Substitutions in an antibody Fv against a RidA family protein

The target is a RidA family protein: MSNNFKSISTKNAPSPAGPYSQGIITDNYVFTAGQRPQDPITGEIKKDIKDQTYQVIKNIESILKEADCSLKDVVRTTVYLSDIKYFDEMNSVYKEIFSKPFPTRTTIGVQLRGIDIEIDAIALKNNI

The starting antibody Fv, with each chain numbered sequentially: VH: QVQLQESGPGLVKPSETLSLTCTVSGFTQSVVRVHWVRQAPGKGLEWLGVIDNSGKTLYNTPFTSRLTISVDTSKNQFSLKLSSVTAADTAVYYCARSEARALAHWGQGTLVTVSS VL: EIVLTQSPDFQSVTPKEKVTITCRASQSVMQFLHWYQQKPDQSPKLLIKHADELESGIPSRFSGSGSGTDFTLTINSLEAEDAATYYCQQGGRVPLTFGQGTKLEIK

Computed backbone of the complex, before any changes:
Amino acid sequence: MSNNFKSISTKNAPSPAGPYSQGIITDNYVFTAGQRPQDPITGEIKKDIKDQTYQVIKNIESILKEADCSLKDVVRTTVYLSDIKYFDEMNSVYKEIFSKPFPTRTTIGVQLRGIDIEIDAIALKNNI
Amino acid sequence: QVQLQESGPGLVKPSETLSLTCTVSGFTQSVVRVHWVRQAPGKGLEWLGVIDNSGKTLYNTPFTSRLTISVDTSKNQFSLKLSSVTAADTAVYYCARSEARALAHWGQGTLVTVSS
Amino acid sequence: EIVLTQSPDFQSVTPKEKVTITCRASQSVMQFLHWYQQKPDQSPKLLIKHADELESGIPSRFSGSGSGTDFTLTINSLEAEDAATYYCQQGGRVPLTFGQGTKLEIK
Repeated sequence: MSNNFKSISTKNAPSPAGPYSQGIITDNYVFTAGQRPQDPITGEIKKDIKDQTYQVIKNIESILKEADCSLKDVVRTTVYLSDIKYFDEMNSVYKEIFSKPFPTRTTIGVQLRGIDIEIDAIALKNNI
Repeated sequence: QVQLQESGPGLVKPSETLSLTCTVSGFTQSVVRVHWVRQAPGKGLEWLGVIDNSGKTLYNTPFTSRLTISVDTSKNQFSLKLSSVTAADTAVYYCARSEARALAHWGQGTLVTVSS
Repeated sequence: EIVLTQSPDFQSVTPKEKVTITCRASQSVMQFLHWYQQKPDQSPKLLIKHADELESGIPSRFSGSGSGTDFTLTINSLEAEDAATYYCQQGGRVPLTFGQGTKLEIK
């Protein structure tokens, strides 16, 4: 089963901080690792939750681009917030960037190390 | 920057094979898809087919018996062969690289005339 | 095969006017509808991708809208350089298909 997928590696998203791939391409789906809100060029993590949300989704987009997919192909996201109080501000950025039909989504509050948001995504593979 | 350039003979005799090459540069993505699109003089755009860098192809239905699209990854070259041509195959032939289903980068096109 | 029907086929326009071009798909293409500009003797140039996303480097006077089967390209305050033929194209289903084109000319 594992022999039917390809890994994604791009400098346009943060390098893996452990034993994982930035993304995986399968026959029907593309998966991204949870993305931290780090600028892949400068290493910066902004303080504001809206800026962090934008950067996380930008990093997801860069990984999907390697598989010739866009955010329009995303069918599932999971949003991890350091504090659920950030929900409305995160959502305001999220709805500007994603479009209908929106991906399915789970949003939860969890402990995060030095960041306020992380998102992972699943996209349909583009065969055209 | 992504660049595409078509090359091949501009004149082909009826019943012979039209053969074109598209040289692609400036891409770094894991998956690359190149499309062939043609345009008869004064007419609209017609999609012929697509190939990815692993060699997987999809063809427009009317062309499945006559069209072969191929790739040489060592040269970054994508080729089109259209057999048994007639005057109806006279057109400007474009190669184009897609990004997320949109044809974002186009070659300048090459006119192929089918004439005796 | 998904047929794309553009309207109008031809329009003579005055600079600074607003121009609206429509594209109707015979079946839903969701948001995978793209717009191209083609000037005489040039290759097509992508303007709008995925119905409403402006391509990098394209002037903001161009915008797109719609989803499913009904799509619109809008040029707010036409410039003389916008005289061209415009095509919609669906990328949601093989074979990829183009609309018949809309030719814009300057009065």

All structures and outcomes here are computed predictions, and binding has not been measured.

1. With heavy-chain R33A, the antibody is expected to be a much weaker binder than the starting design, which serves as the template. The arginine, in CDR-H1, forms a salt bridge with target D68, hydrogen-bonds to the backbone of target N126, and lies against N127 and I128. Alanine has neither the reach nor the polar groups for this, which probably explains why the mutant cannot be placed reliably on the target. The template keeps its arginine.

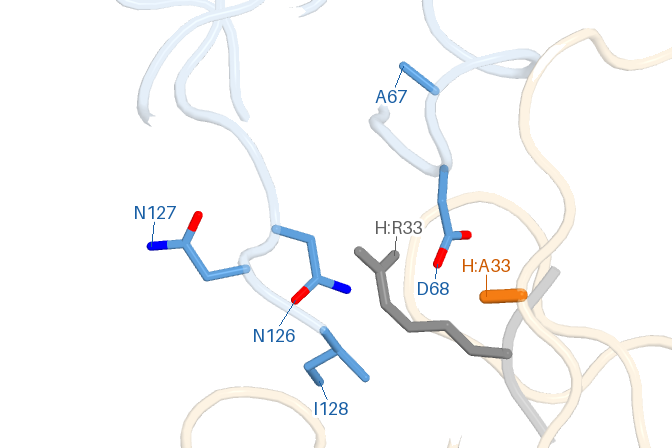
Heavy-chain R33A near target D68, N126, N127 and I128, with the old side chain gray, the new one orange and target residues blue. Throughout, dashed lines are the polar contacts of just the one model drawn; the text goes by what most predictions agree on, which may be fewer bonds.

2. Light-chain V94M, in CDR-L3, is expected to hurt binding. Valine makes a hydrophobic contact with target I128. Methionine is also nonpolar, but it is longer and more flexible, and may fit the space poorly. The modelled complex is too uncertain to show what it touches, and valine stays.

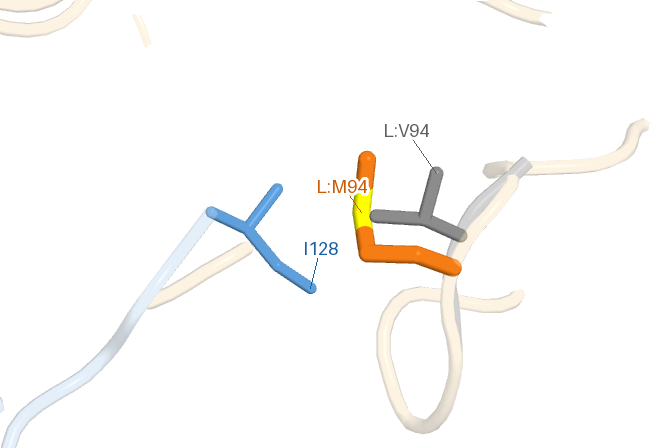
Light-chain V94M beside target I128.

3. Combining heavy-chain V32I with light-chain Q31D and F32R is expected to give a weaker binder. In the template, heavy-chain V32 in CDR-H1 has no consistent target contact. In CDR-L1, light-chain Q31 rests against target K72 and hydrogen-bonds to target S99, while light-chain F32 grazes target K72 and D73. New charges beside this charged patch may be hard to accommodate, but the mutant has no dependable binding geometry and no single substitution can be blamed. None is kept.

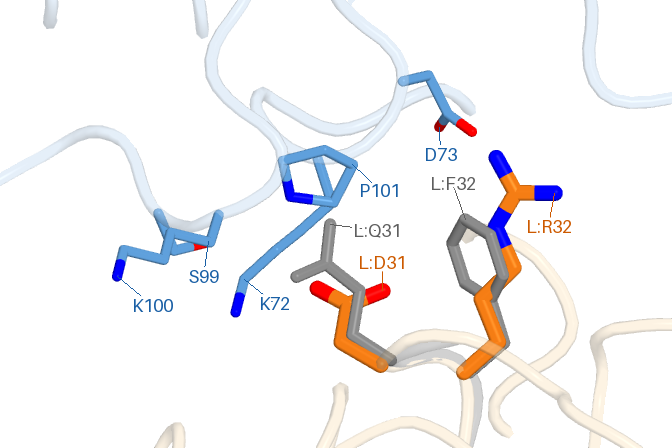
Light-chain Q31D and F32R, overlaid on the template's pose, near target K72, D73 and S99.

4. Heavy-chain S30Y, in CDR-H1, is expected to leave binding about the same. Serine holds target E66 through its backbone, and tyrosine preserves the backbone-to-backbone hydrogen bond. The larger side chain also reaches target I8 and I25 and hydrogen-bonds to the backbone of S9. Elsewhere, CDR-H3 gains contacts with target K65 and D68, while light-chain L96 loses target I128. Added contacts need not improve a prediction, and the template is unchanged.

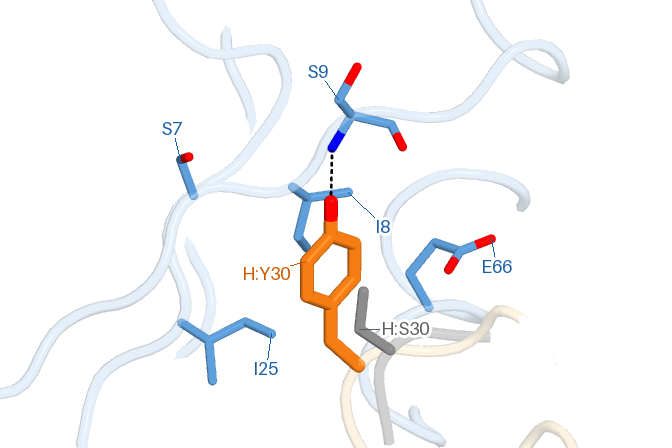
Heavy-chain S30Y with target I8, S9, I25 and E66.

5. For light-chain L96V, in CDR-L3, little change in binding is expected. Leucine and valine both sit against target I128, so the shorter hydrophobic side chain seems sufficient. The salt bridge between light-chain D52 and target K72 disappears without an evident net cost. The template retains leucine.

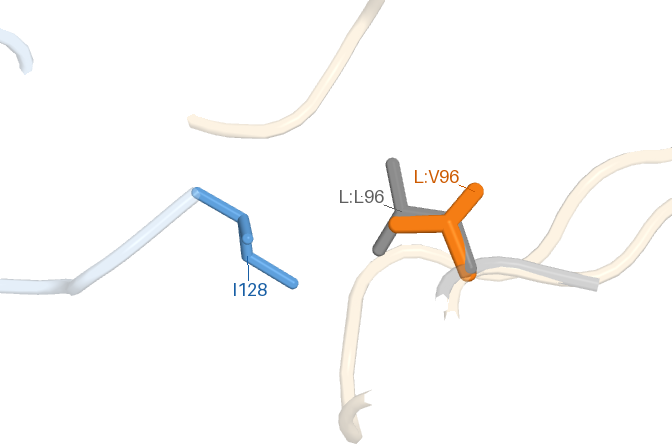
Light-chain L96V next to target I128.

6. Light-chain G91M is expected to make a stronger binder. Glycine at this CDR-L3 position only brushes target I128, whereas methionine settles against it, plausibly burying more of its nonpolar surface. The heavy chain adjusts too: its L58 meets target N127, and its S98 side chain and E99 backbone hydrogen-bond to target D68. Light-chain D52 again loses its salt bridge with target K72. This mutant becomes the template.

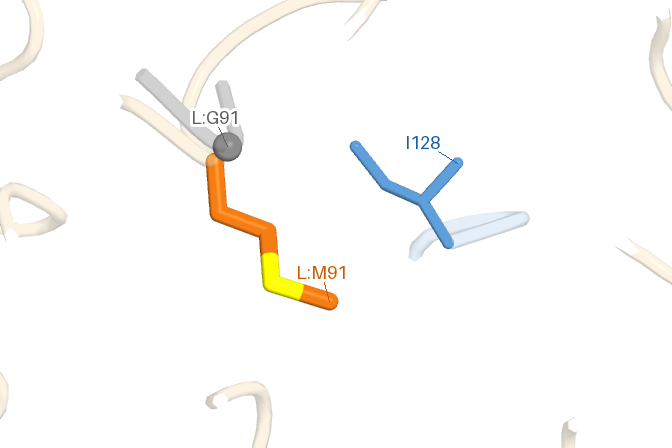
Light-chain G91M alongside target I128.

7. Heavy-chain S30A is expected to help binding. Alanine gives up the hydrogen bond that the serine hydroxyl makes to target E66 in this template, but keeps the backbone bonds. It also gains a backbone hydrogen bond to target K6 and nestles against K6 and E66, while light-chain L96 eases away from target I128. Since tyrosine brings no gain on the earlier template, a compact fit around the backbone bonds may matter more here than reach. Alanine is carried forward.

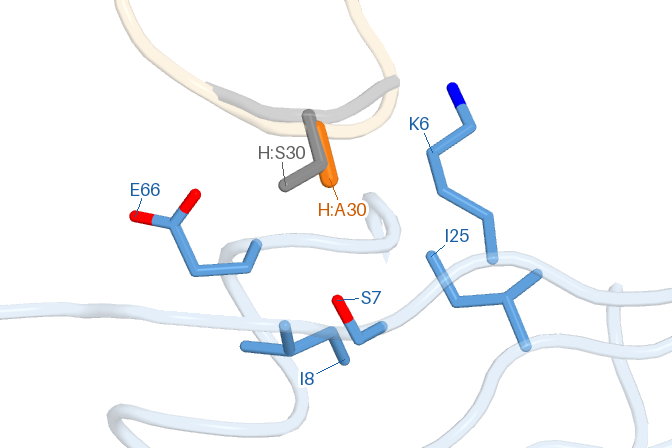
Heavy-chain S30A near target K6 and E66.

8. The mutant carrying heavy-chain V31Y and R101H plus light-chain Q31D is expected to be a far weaker binder. Heavy-chain V31 pairs its backbone with that of target E66 and touches A67. Heavy-chain R101, in CDR-H3, forms a salt bridge with target D73, contacts N126 and uses its backbone to bond to D68. Light-chain Q31 lies along target K72. Tyrosine may crowd its site, and the shorter, mostly neutral histidine is unlikely to keep the salt bridge. With simultaneous substitutions and no trustworthy model of the complex, these remain guesses. The template stands.

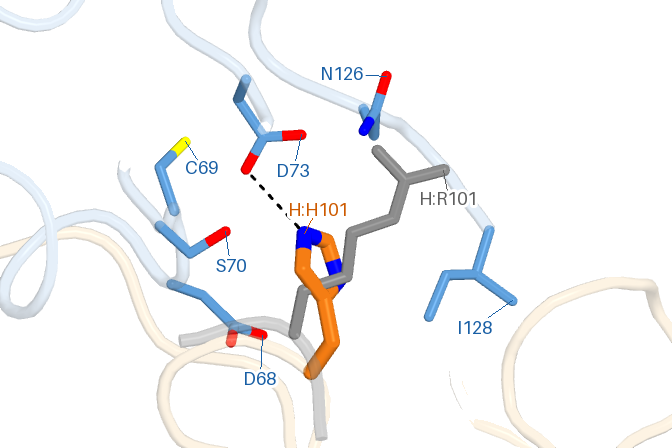
Heavy-chain R101H among target D68, D73, N126 and I128.

9. Heavy-chain S54D, in CDR-H2, is expected neither to help nor to hurt. Serine has no stable partner on the target, while aspartate forms a salt bridge with target K6. However, that lysine loses its hydrogen bond to the backbone of heavy-chain A30, so one interaction may simply replace another. The substitution is not adopted.

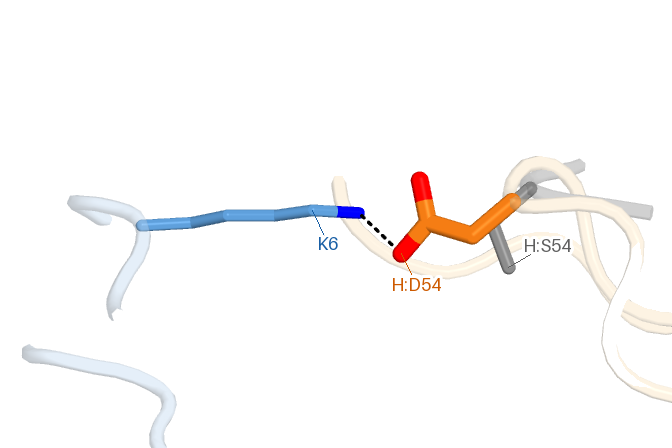
Heavy-chain S54D beside target K6.

10. Together, heavy-chain Q29P and light-chain V94A and L96V are expected to yield a stronger binder. Their own contacts change little: heavy-chain position 29 still meets target E66, light-chain position 94 still meets target I128, and light-chain position 96 stays at the edge of that isoleucine. Elsewhere, heavy-chain E99 gains a salt bridge with target K65, and heavy-chain R101 presses against target D73 and hydrogen-bonds to the backbone of I128. Heavy-chain R33 gives up some contact with target N126, and heavy-chain L58 leaves target N127. Proline may steady CDR-H1, but this mutant cannot assign the credit. All three substitutions enter the template.

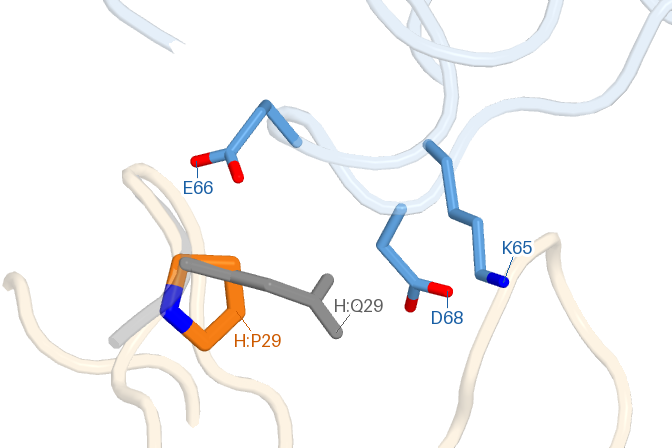
Heavy-chain Q29P with target K65, E66 and D68.

11. Heavy-chain R33E and S98A with light-chain F32Y are expected to hurt binding severely. Heavy-chain R33 and S98 both engage target D68, by a salt bridge and a hydrogen bond respectively, while light-chain F32 lies against target K72 and D73. Glutamate would bring a negative charge toward the aspartate, and alanine removes the bonding hydroxyl. That is a plausible cause, although the mutant's placement is unresolved and the tyrosine's effect cannot be separated. All three are set aside.

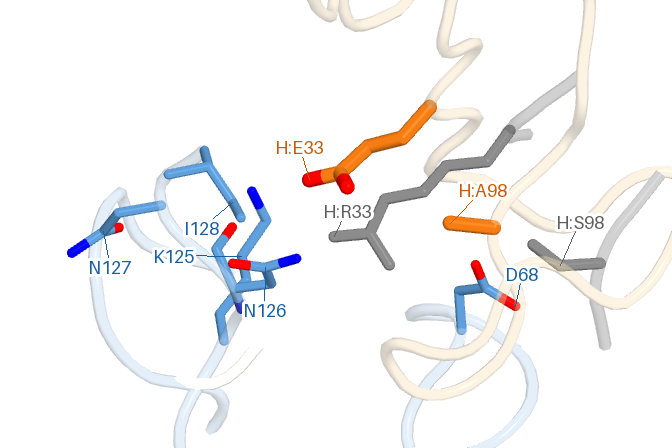
Heavy-chain R33E and S98A near target D68, K125, N126 and I128.

12. After heavy-chain P29L, the antibody is expected to be a weaker binder. Both residues contact target E66, so the local contacts do not explain the difference. Farther away, heavy-chain R101 loses its hydrogen bond to the backbone of target I128. Proline's restricted backbone may favor a loop shape that seats the antibody better, and it remains in the template.

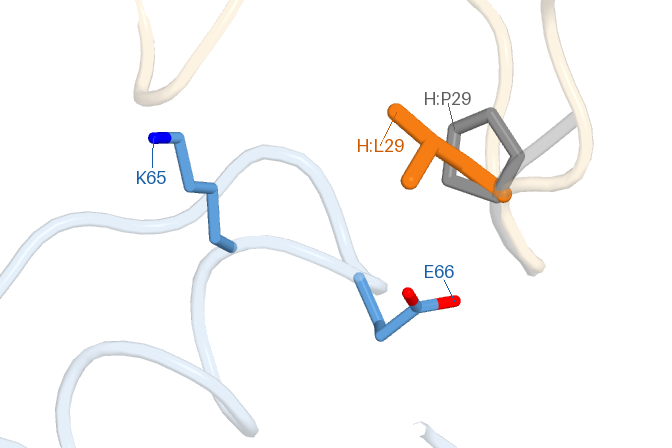
Heavy-chain P29L beside target K65 and E66.

13. The heavy-chain R33H mutant is expected to bind about as well as the template. Histidine replaces the salt bridge to target D68 with a hydrogen bond, keeps the bond to the backbone of target N126, and fits against N126, N127 and I128. It also avoids arginine's close approach to the positive target K125. Around target I128, heavy-chain V50 gains a contact while heavy-chain R101 and light-chain A94 lose theirs. Set beside the alanine result, this suggests that hydrogen bonding and shape matter more here than positive charge. Arginine is retained.

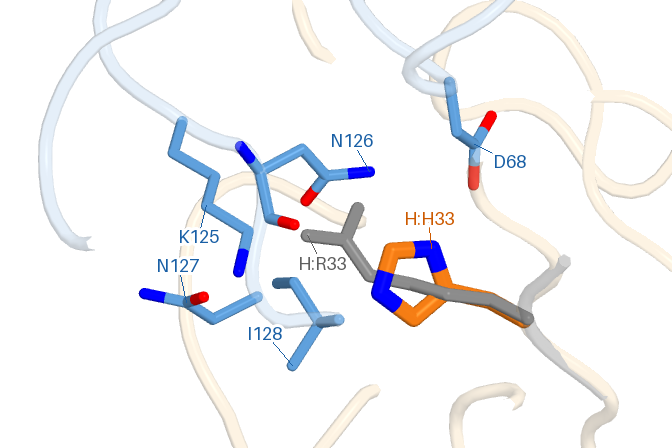
Heavy-chain R33H with target D68, K125, N126, N127 and I128.

14. Heavy-chain V31R is expected to hurt binding greatly. Arginine still touches target A67, but the backbone pairing with target E66 is lost and the new positive charge sits near target K125. Heavy-chain R101 also loses some contact with target D73 and I128, and a new hydrogen bond from light-chain Q31 to the backbone of target K100 apparently fails to compensate. Bulk may be a problem as well as repulsion, which would fit the combination containing V31Y. Valine stays.

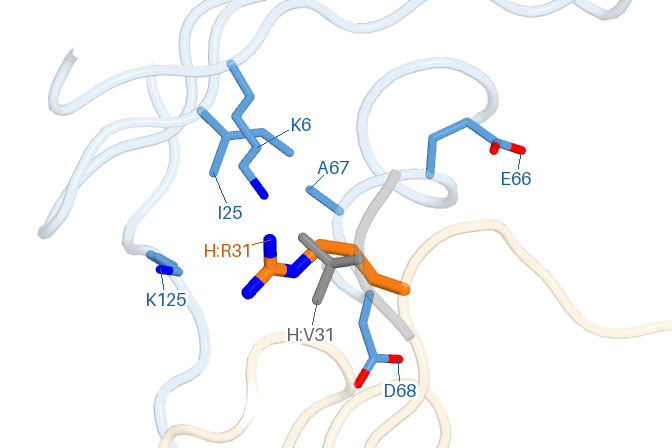
Heavy-chain V31R near target E66, A67 and K125.

The best design overall is mutant 10, which is expected to be a much stronger binder than the start and has a confidently modelled interface. It carries heavy-chain Q29P and S30A with light-chain G91M, V94A and L96V.

Its sequence is: VH: QVQLQESGPGLVKPSETLSLTCTVSGFTPAVVRVHWVRQAPGKGLEWLGVIDNSGKTLYNTPFTSRLTISVDTSKNQFSLKLSSVTAADTAVYYCARSEARALAHWGQGTLVTVSS VL: EIVLTQSPDFQSVTPKEKVTITCRASQSVMQFLHWYQQKPDQSPKLLIKHADELESGIPSRFSGSGSGTDFTLTINSLEAEDAATYYCQQMGRAPVTFGQGTKLEIK

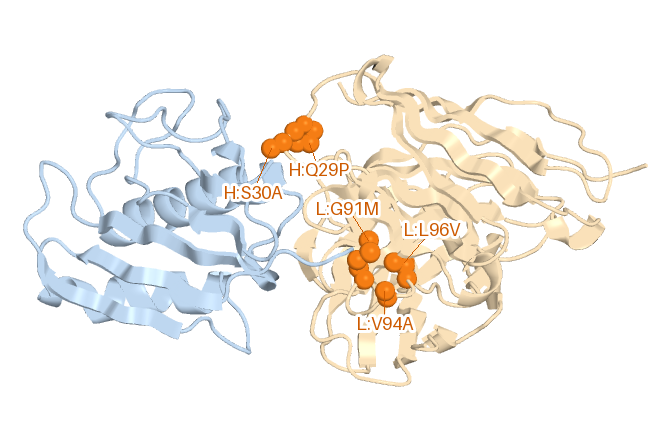
The final complex, with the target pale blue, the antibody pale orange and side chains that differ from the start shown as orange spheres.

Against this target, the predictions favor a compact CDR-H1 whose backbone pairs with target E66, with proline, alanine and valine at heavy-chain positions 29, 30 and 31. They also favor hydrogen-bond donors around target D68. Heavy-chain position 33 is central, and either arginine or histidine serves there, supported by heavy-chain S98 and the CDR-H3 backbone. Heavy-chain E99 and R101 supply charges complementary to target K65 and D73, although neither is tested alone.

On the light chain, the preferred arrangement is nonpolar contact with target I128, from methionine at position 91 and a small residue at position 94. Light-chain Q31, F32 and H50 cover target K72 with polar and aromatic side chains.

The predictions argue against alanine at heavy-chain position 33, arginine at 31, leucine at 29, and methionine at light-chain position 94. Acidic residues at heavy-chain position 33 or light-chain position 31 also look unfavorable, though that evidence comes only from combinations. Extra contacts from heavy-chain Y30 or D54 bring no predicted benefit.